The target is a DUF5641 domain-containing protein from Trichonephila clavipes, possibly just one domain of it: MENQLVLLKDLNTKPLDWPMGSILEVFPGSDGLVRVVNVKTSTGILKRAITKVVPLPIPVDPASVEKNI

The starting binder is a 124-residue nanobody: QVQLQESGGGLVQAGGSLRLSCTVSGRILSYSVMGWFRQAAGKGREFVAAMSVSNGSAYHTDSVKGRFTISKDSAKNTMYLQMNSLKPEDTAVYYCAHGGIVYNLRSRGRYNNWGQGTQVTVSS

Computed backbone of the complex, before any changes:
């Protein structure tokens, strides 16, 4: 299991109820800032603005899949 | 642990071309960012270019746009910096760098693995 774990921010719920996901990839903008990410959840892959995810300070889990660049 | 090794530096005349390589060993994450930074004598390490490992999206600093191109060869686990139309002001030690989650590709502090550097010297 790869990945940076995140909470998916939802303005209609409390933070304790925000679902968890893992970042699959990042999409840099033309100015070098990442504004959009793909997040894997239990129900599928969601494209989310970076402002709508909260990174979790989880103990390091090196990518579960060895990957070339 | 990710290990990075640069190669391909050297002495080149102004207007010439050079391709730097960064060989990557160890495990990396699909959302990783790889980049190139450079440090001229007496100066801080400055951003040159970076890309998302998973999708290849790249960003180059303005001073190298149109002259330098970051790329990768996934089969060889190697990142490249093709440097064309070199100028004496491009003279520097060039470093490849890797970061896990990097929200600002230009931010040096977000890259936590670095190579040892390779010297590029551009003569006039």
């Amino acid at each position: 299991m790869e990945n940076q774990l995140v909470l998916l921010k939802d303005l209609n719920t409390k933070p304790l109820d925000w679902p968890m996901g893992s970042i699959l990839e990042v999409f840099p903008g033309s100015d070098g800032l990442v504004r959009v990410v793909n997040v894997k959840t239990s129900t599928g892959i969601l494209k989310r603005a970076i402002t709508k995810v909260v990174p979790l300070p989880i103990p390091v889990d090196p990518a579960s899949v060895e990957k070339n660049i | 642990q990710v290990q990075l090794q640069e190669s391909g530096g050297g002495l080149v005349q102004a207007g010439g071309s050079l391709r730097l390589s960064c060989t990557v060993s160890g495990r990396i994450l699909s959302y990783s960012v790889m980049g190139w930074f450079r440090q001229a004598a007496g100066k801080g390490r400055e951003f040159v270019a970076a890309m998302s490992v998973s999708n290849g999206s790249a960003y180059h600093t303005d001073s190298v746009k149109g002259r330098f191109t970051i790329s990768k060869d996934s089969a060889k686990n190697t990142m490249y910096l093709q440097m064309n139309s070199l100028k004496p002001e491009d003279t520097a030690v060039y470093y490849c760098a890797h970061g896990g989650i990097v929200y600002n590709l230009r931010s040096r502090g977000r890259y936590n693995n670095w190579g040892q550097g390779t010297q590029v010297t551009v003569s006039s």

The site comprises the target's N-terminus (M1 to Q4), a strand (I23 to F27) and the loop that follows (P28 to V34). Numbering is sequential along each chain, not by an antibody scheme. Nothing here is measured: structures and outcomes alike are computed. Each step mutates the incumbent, the best design so far.

The first step combines Y31F in CDR1 with N55D in CDR2. The starting binder has no reliable pose, so neither old residue has assignable contacts. The pair is computed to be unfavorable and is dropped. The variant cannot be placed either, and the two effects cannot be separated.

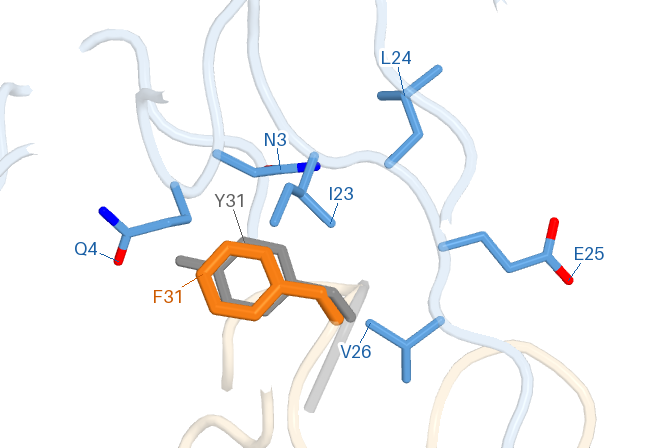
Y31F near target N3, Q4 and I23 to V26, with the old side chain gray, the new one orange and target residues blue. These views use one predicted model apiece and draw its polar contacts as dashes; the description keeps to bonds found in a majority of the models.

Y31H changes the same tyrosine alone. Computed binding goes up, and this design becomes the incumbent. A defined pose appears, with H31 against target N3, Q4, I23 and E25. It hydrogen-bonds to the Q4 backbone, while its own backbone pairs with that of target L24. The smaller ring probably lets CDR1 approach the strand more closely than a six-membered ring allows.

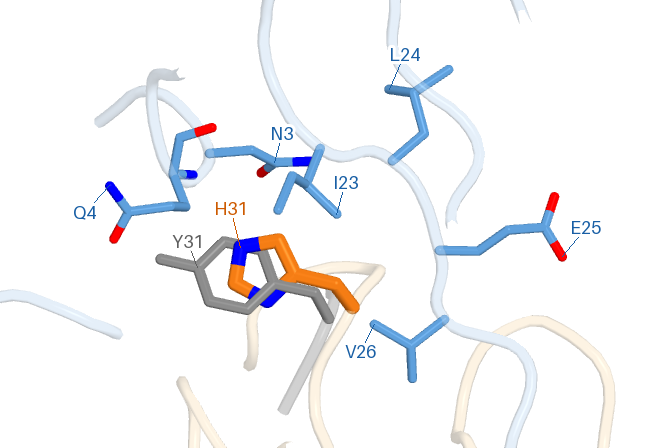
Y31H with target N3, Q4 and I23 to V26.

V53I enlarges a CDR2 residue that rests on I69, the target's C-terminal residue. The mutation is predicted to be advantageous and is kept. I53 retains that contact, and binder L29 gains one with target E2. The extra carbon may improve hydrophobic packing, though the contacts do not settle the cause.

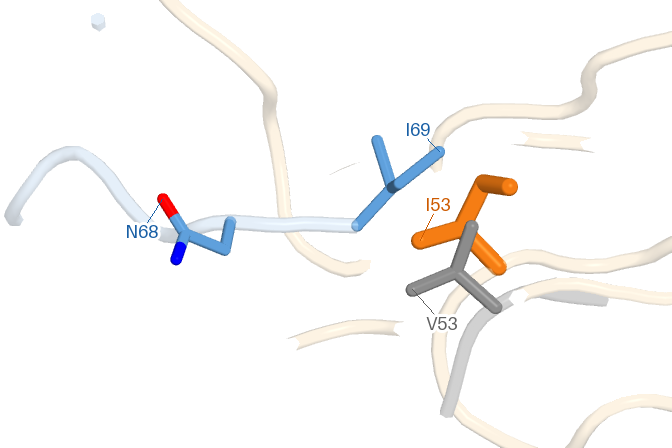
V53I with target N68 and I69.

L105K replaces a CDR3 leucine that lies against target P28 and G32 and forms a backbone hydrogen bond with G32. It is predicted to be severely damaging, and the incumbent stands. No dependable pose remains. Proline and glycine offer a largely nonpolar surface, where a charged amine would probably shed water without finding a partner.

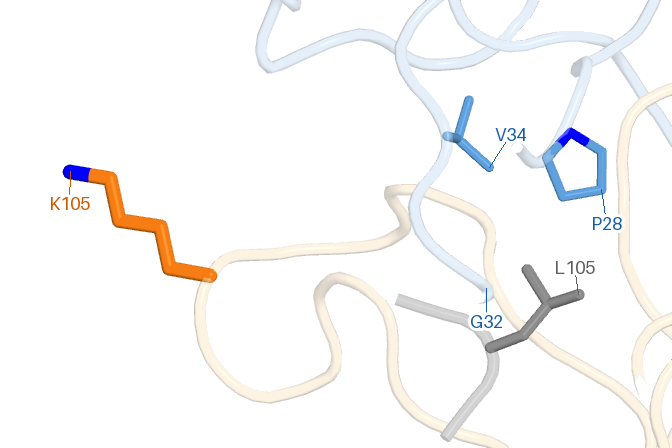
L105K, laid onto the earlier design's pose, with target P28, G32 and V34.

The next step pairs H31A with S54H. H31 holds the contacts described above, and S54 touches and hydrogen-bonds to target E25. Computed binding is about unchanged, and the pair is not adopted. A31 keeps only the I23 contact and the backbone bond to L24. H54 lies against target L24 and E25 and bonds to E66 instead. Modest size and backbone pairing may matter most at position 31, although H54 or new contacts elsewhere could be masking a loss.

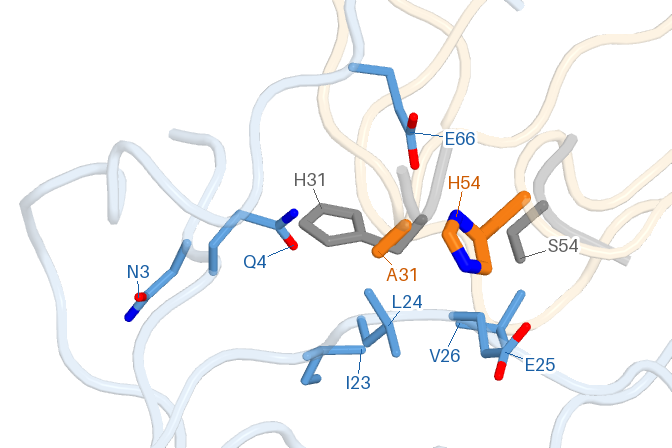
H31A and S54H with target N3, Q4, I23 to V26 and E66.

S52W and L105V come together. Binder S52 hydrogen-bonds to the target's V26 backbone and touches P28, which L105 also contacts. The combination is computed to be highly unfavorable and is discarded, with no credible pose. Tryptophan may crowd the strand, and valine may fall short of the loop, but neither can be singled out.

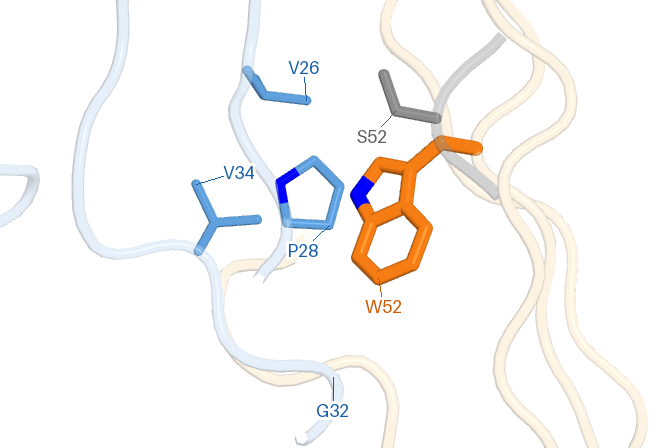
S52W with target V26, P28, G32 and V34.

R27W alters a CDR1 arginine lying against target E66. It is expected to hurt, so arginine stays. W27 spreads over target V65, E66 and K67, while binder S74 loses a hydrogen bond to target N68. The bulky ring may rearrange the target's tail, and its broader contact brings no predicted benefit.

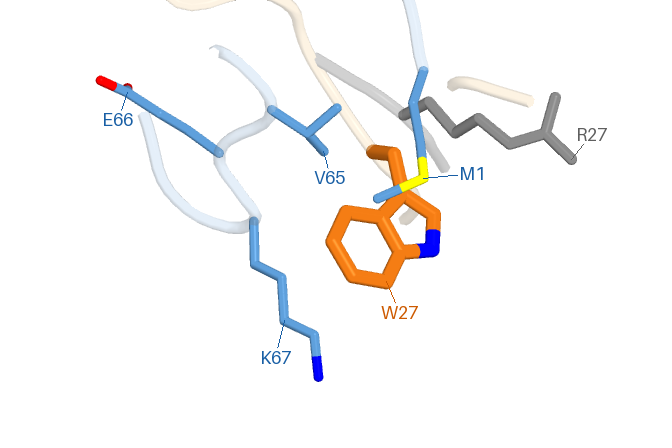
R27W with target M1, V65, E66 and K67.

Y103M replaces a CDR3 tyrosine that touches target V26, V34 and I50 and pairs with the V34 backbone. Computed binding goes down, and the tyrosine is retained. M103 preserves the backbone bond and the V34 and I50 contacts but misses V26. A flat, rigid ring probably covers this hydrophobic patch better than a flexible chain.

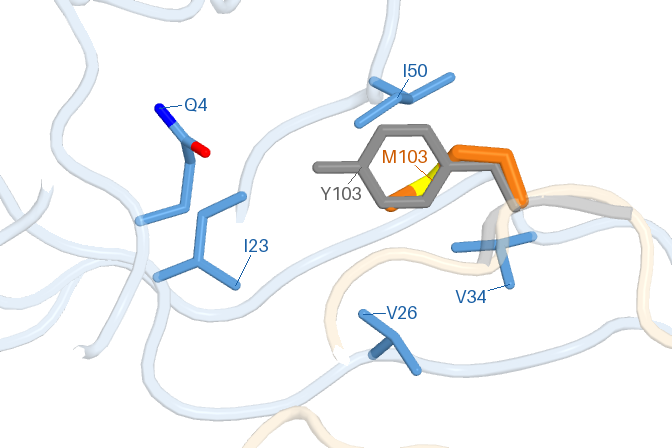
Y103M with target Q4, I23, V26, V34 and I50.

V33L lengthens a CDR1 residue that only grazes target V26. The mutation is predicted to be very damaging and is rejected. The complex can no longer be modelled with confidence. So light a contact does not explain this, though leucine may lack room or disturb the binder's own loops.

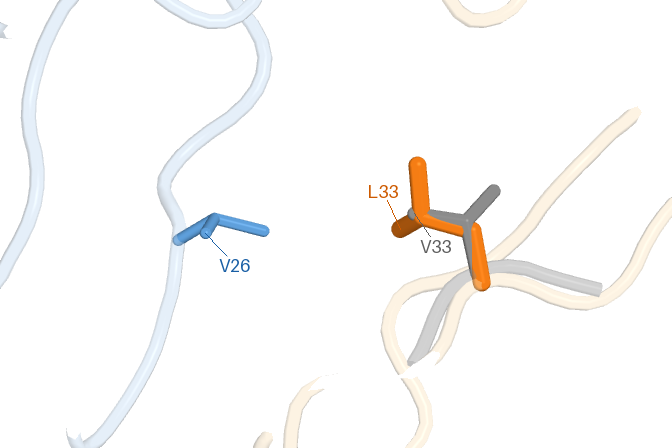
V33L with target V26.

L29S in CDR1 arrives with S57Y in CDR2. L29 touches target M1 and E2, and S57 touches P28. The pair is expected to help, and both mutations enter the incumbent. S29 now meets target M1 and N3, while Y57 covers F27 as well as P28. Serine may suit the polar N-terminus, and aromatic rings pack well against phenylalanine and proline, but either change could account for the gain.

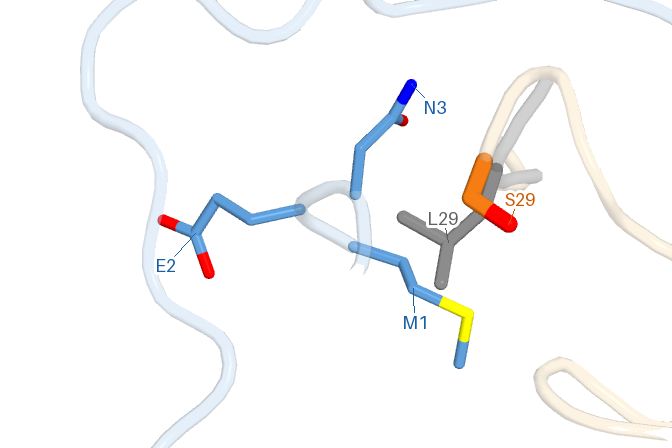
L29S with target M1, E2 and N3.

R27T removes the arginine, which in this incumbent forms a salt bridge with target E66. It is predicted to be tolerated, without gain, and is not carried forward. T27 makes a backbone hydrogen bond with target M1, and the contacts around target I69 reshuffle. The salt bridge appears dispensable, suggesting that tryptophan's earlier penalty comes from bulk rather than lost charge.

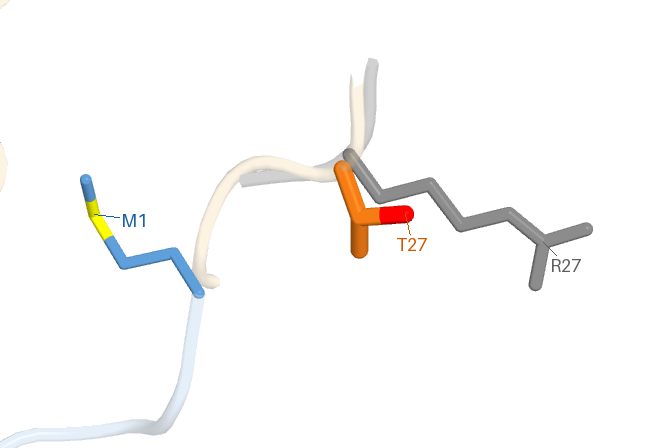
R27T, with the old binder laid onto the new pose, near target M1.

L105F puts an aromatic ring in place of the leucine on target P28 and G32. Computed binding goes down sharply, and leucine stays. F105 keeps those contacts and adds target V26 and V34. In CDR1, however, S29 and S30 lose their hold on target N3, and H31 trades its bond to the Q4 backbone for one to E2. The larger side chain may shift the whole binder, so hydrophobicity alone seems insufficient here.

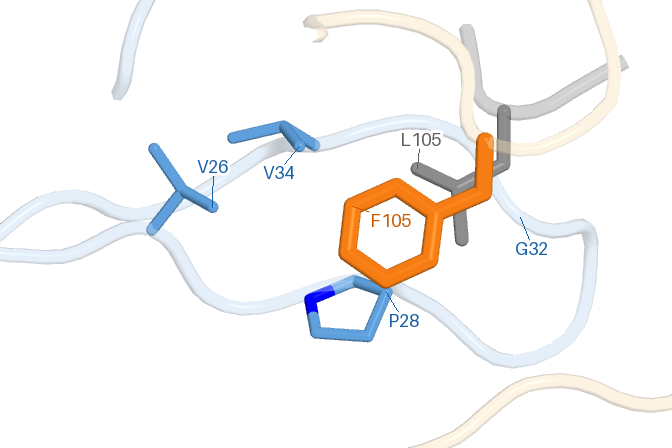
L105F with target V26, P28, G32 and V34.

S29T adds a methyl group to the serine touching target M1 and N3. It is computed to be favorable and joins the incumbent. T29 reaches target E2 as well, although binder N77 loses a hydrogen bond to the target's I69 backbone. Threonine plausibly fills the space better while keeping a hydroxyl for these polar surroundings.

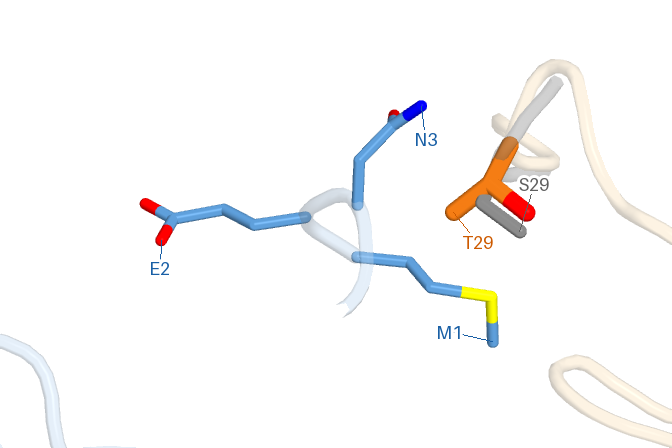
S29T with target M1, E2 and N3.

V102Y enlarges a CDR3 valine that just brushes target V34. It is expected to hurt badly and is dropped. No trustworthy pose is found. The old contact offers little explanation, but a large ring might distort the loop that presents Y103 and L105.

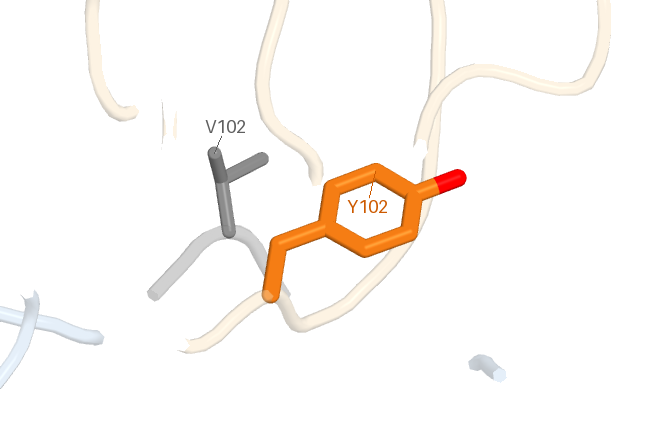
V102Y, with no target residue close enough to be drawn.

S52K changes, on its own, the serine that bonds to the target's V26 backbone and touches P28. Computed binding goes down steeply, leaving the incumbent in place, and the pose becomes uncertain. Like tryptophan, lysine is much larger than serine and lacks its hydroxyl, which suggests a tight space needing a short hydrogen-bonding side chain.

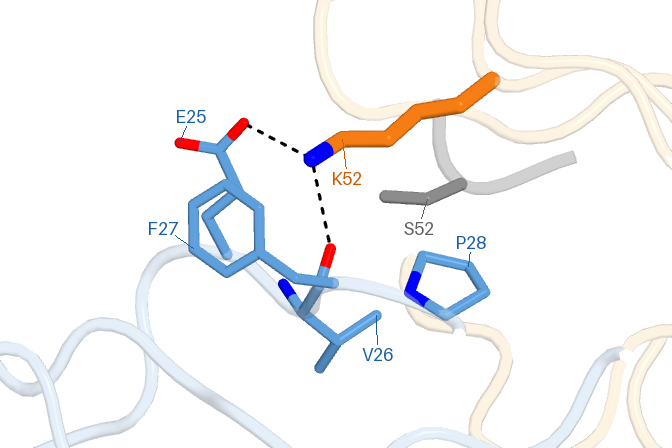
S52K with target E25, V26, F27 and P28.

L105H and R106H alter neighboring CDR3 residues. L105 sits on target P28 and G32, and R106 hydrogen-bonds to the target's D31 backbone. The pair is computed to be strongly unfavorable and is set aside. The binder moves to a different pose, where H105 skims target P55, P59 and S64, and H106 skims S64. CDR3 has apparently lost its grip on the loop, though each mutation's share is unknown.

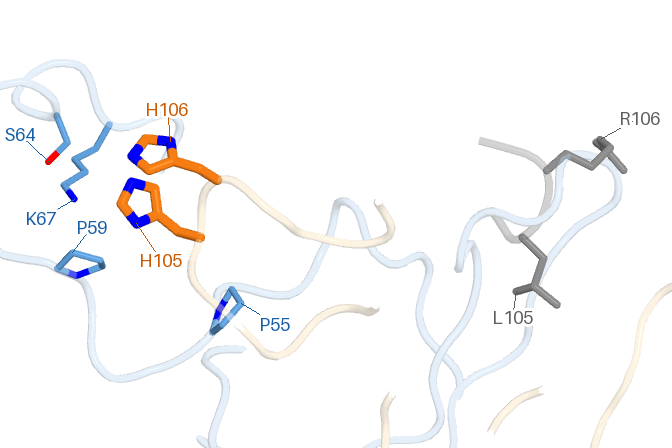
L105H and R106H, with the old binder laid onto the new pose, near target P55, P59, S64 and K67.

S30V replaces a CDR1 serine that hydrogen-bonds to target N3 and the L24 backbone. It is predicted to be highly damaging and is not kept. V30 merely rests against L24, while binder H31 loses contact with target E25 and binder H98 with target M1. Valine has no hydroxyl, so it probably cannot tie the target's N-terminus to its strand as serine does.

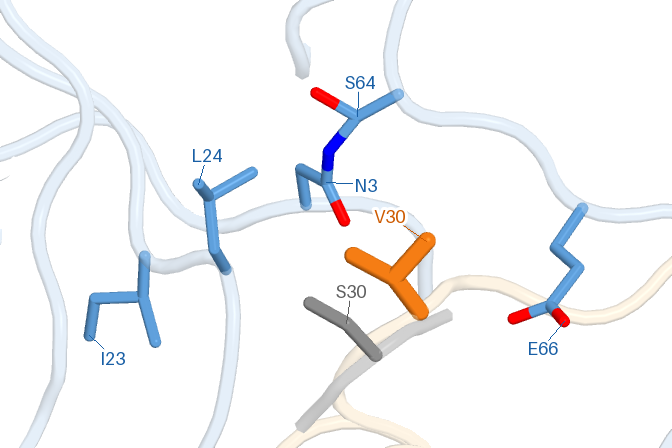
S30V with target N3, I23, L24, S64 and E66.

The best design overall is the incumbent established by S29T. It differs from the start by L29T, Y31H, V53I and S57Y, has a confidently modelled interface, and is predicted to bind far better: QVQLQESGGGLVQAGGSLRLSCTVSGRITSHSVMGWFRQAAGKGREFVAAMSISNGYAYHTDSVKGRFTISKDSAKNTMYLQMNSLKPEDTAVYYCAHGGIVYNLRSRGRYNNWGQGTQVTVSS

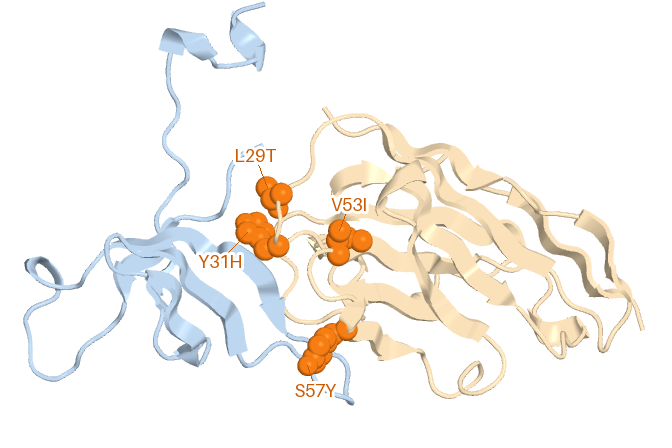
The final complex, with the target pale blue, the binder pale orange and the side chains that differ from the start as orange spheres.

Against this target, the predictions favor compact, mostly polar side chains along the N-terminus and strand. In CDR1, that means threonine at 29, serine at 30 for its hydrogen bonds, and a modest residue such as histidine at 31, whose backbone pairs with target L24. In CDR2, the favored S52 bonds to the target's V26 backbone, with S54 and N55 bonding to target E25.

Elsewhere they favor closely fitted nonpolar contacts: binder I53, Y103 on target V34, and L105 on target P28 and G32, the latter two also pairing backbone to backbone. Binder Y57 on target F27 and P28, and R106 at the target's D31 backbone, complete the picture, though neither is tested alone.

The predictions disfavor extra bulk at binder positions 27, 33, 52, 102 and 105, lysine at 52 or 105, and losing the hydroxyl at 30 or the ring at 103. A salt bridge to the target's tail appears optional, and additional contacts are not expected to help when they come at the cost of the hydrogen bonds that anchor CDR1.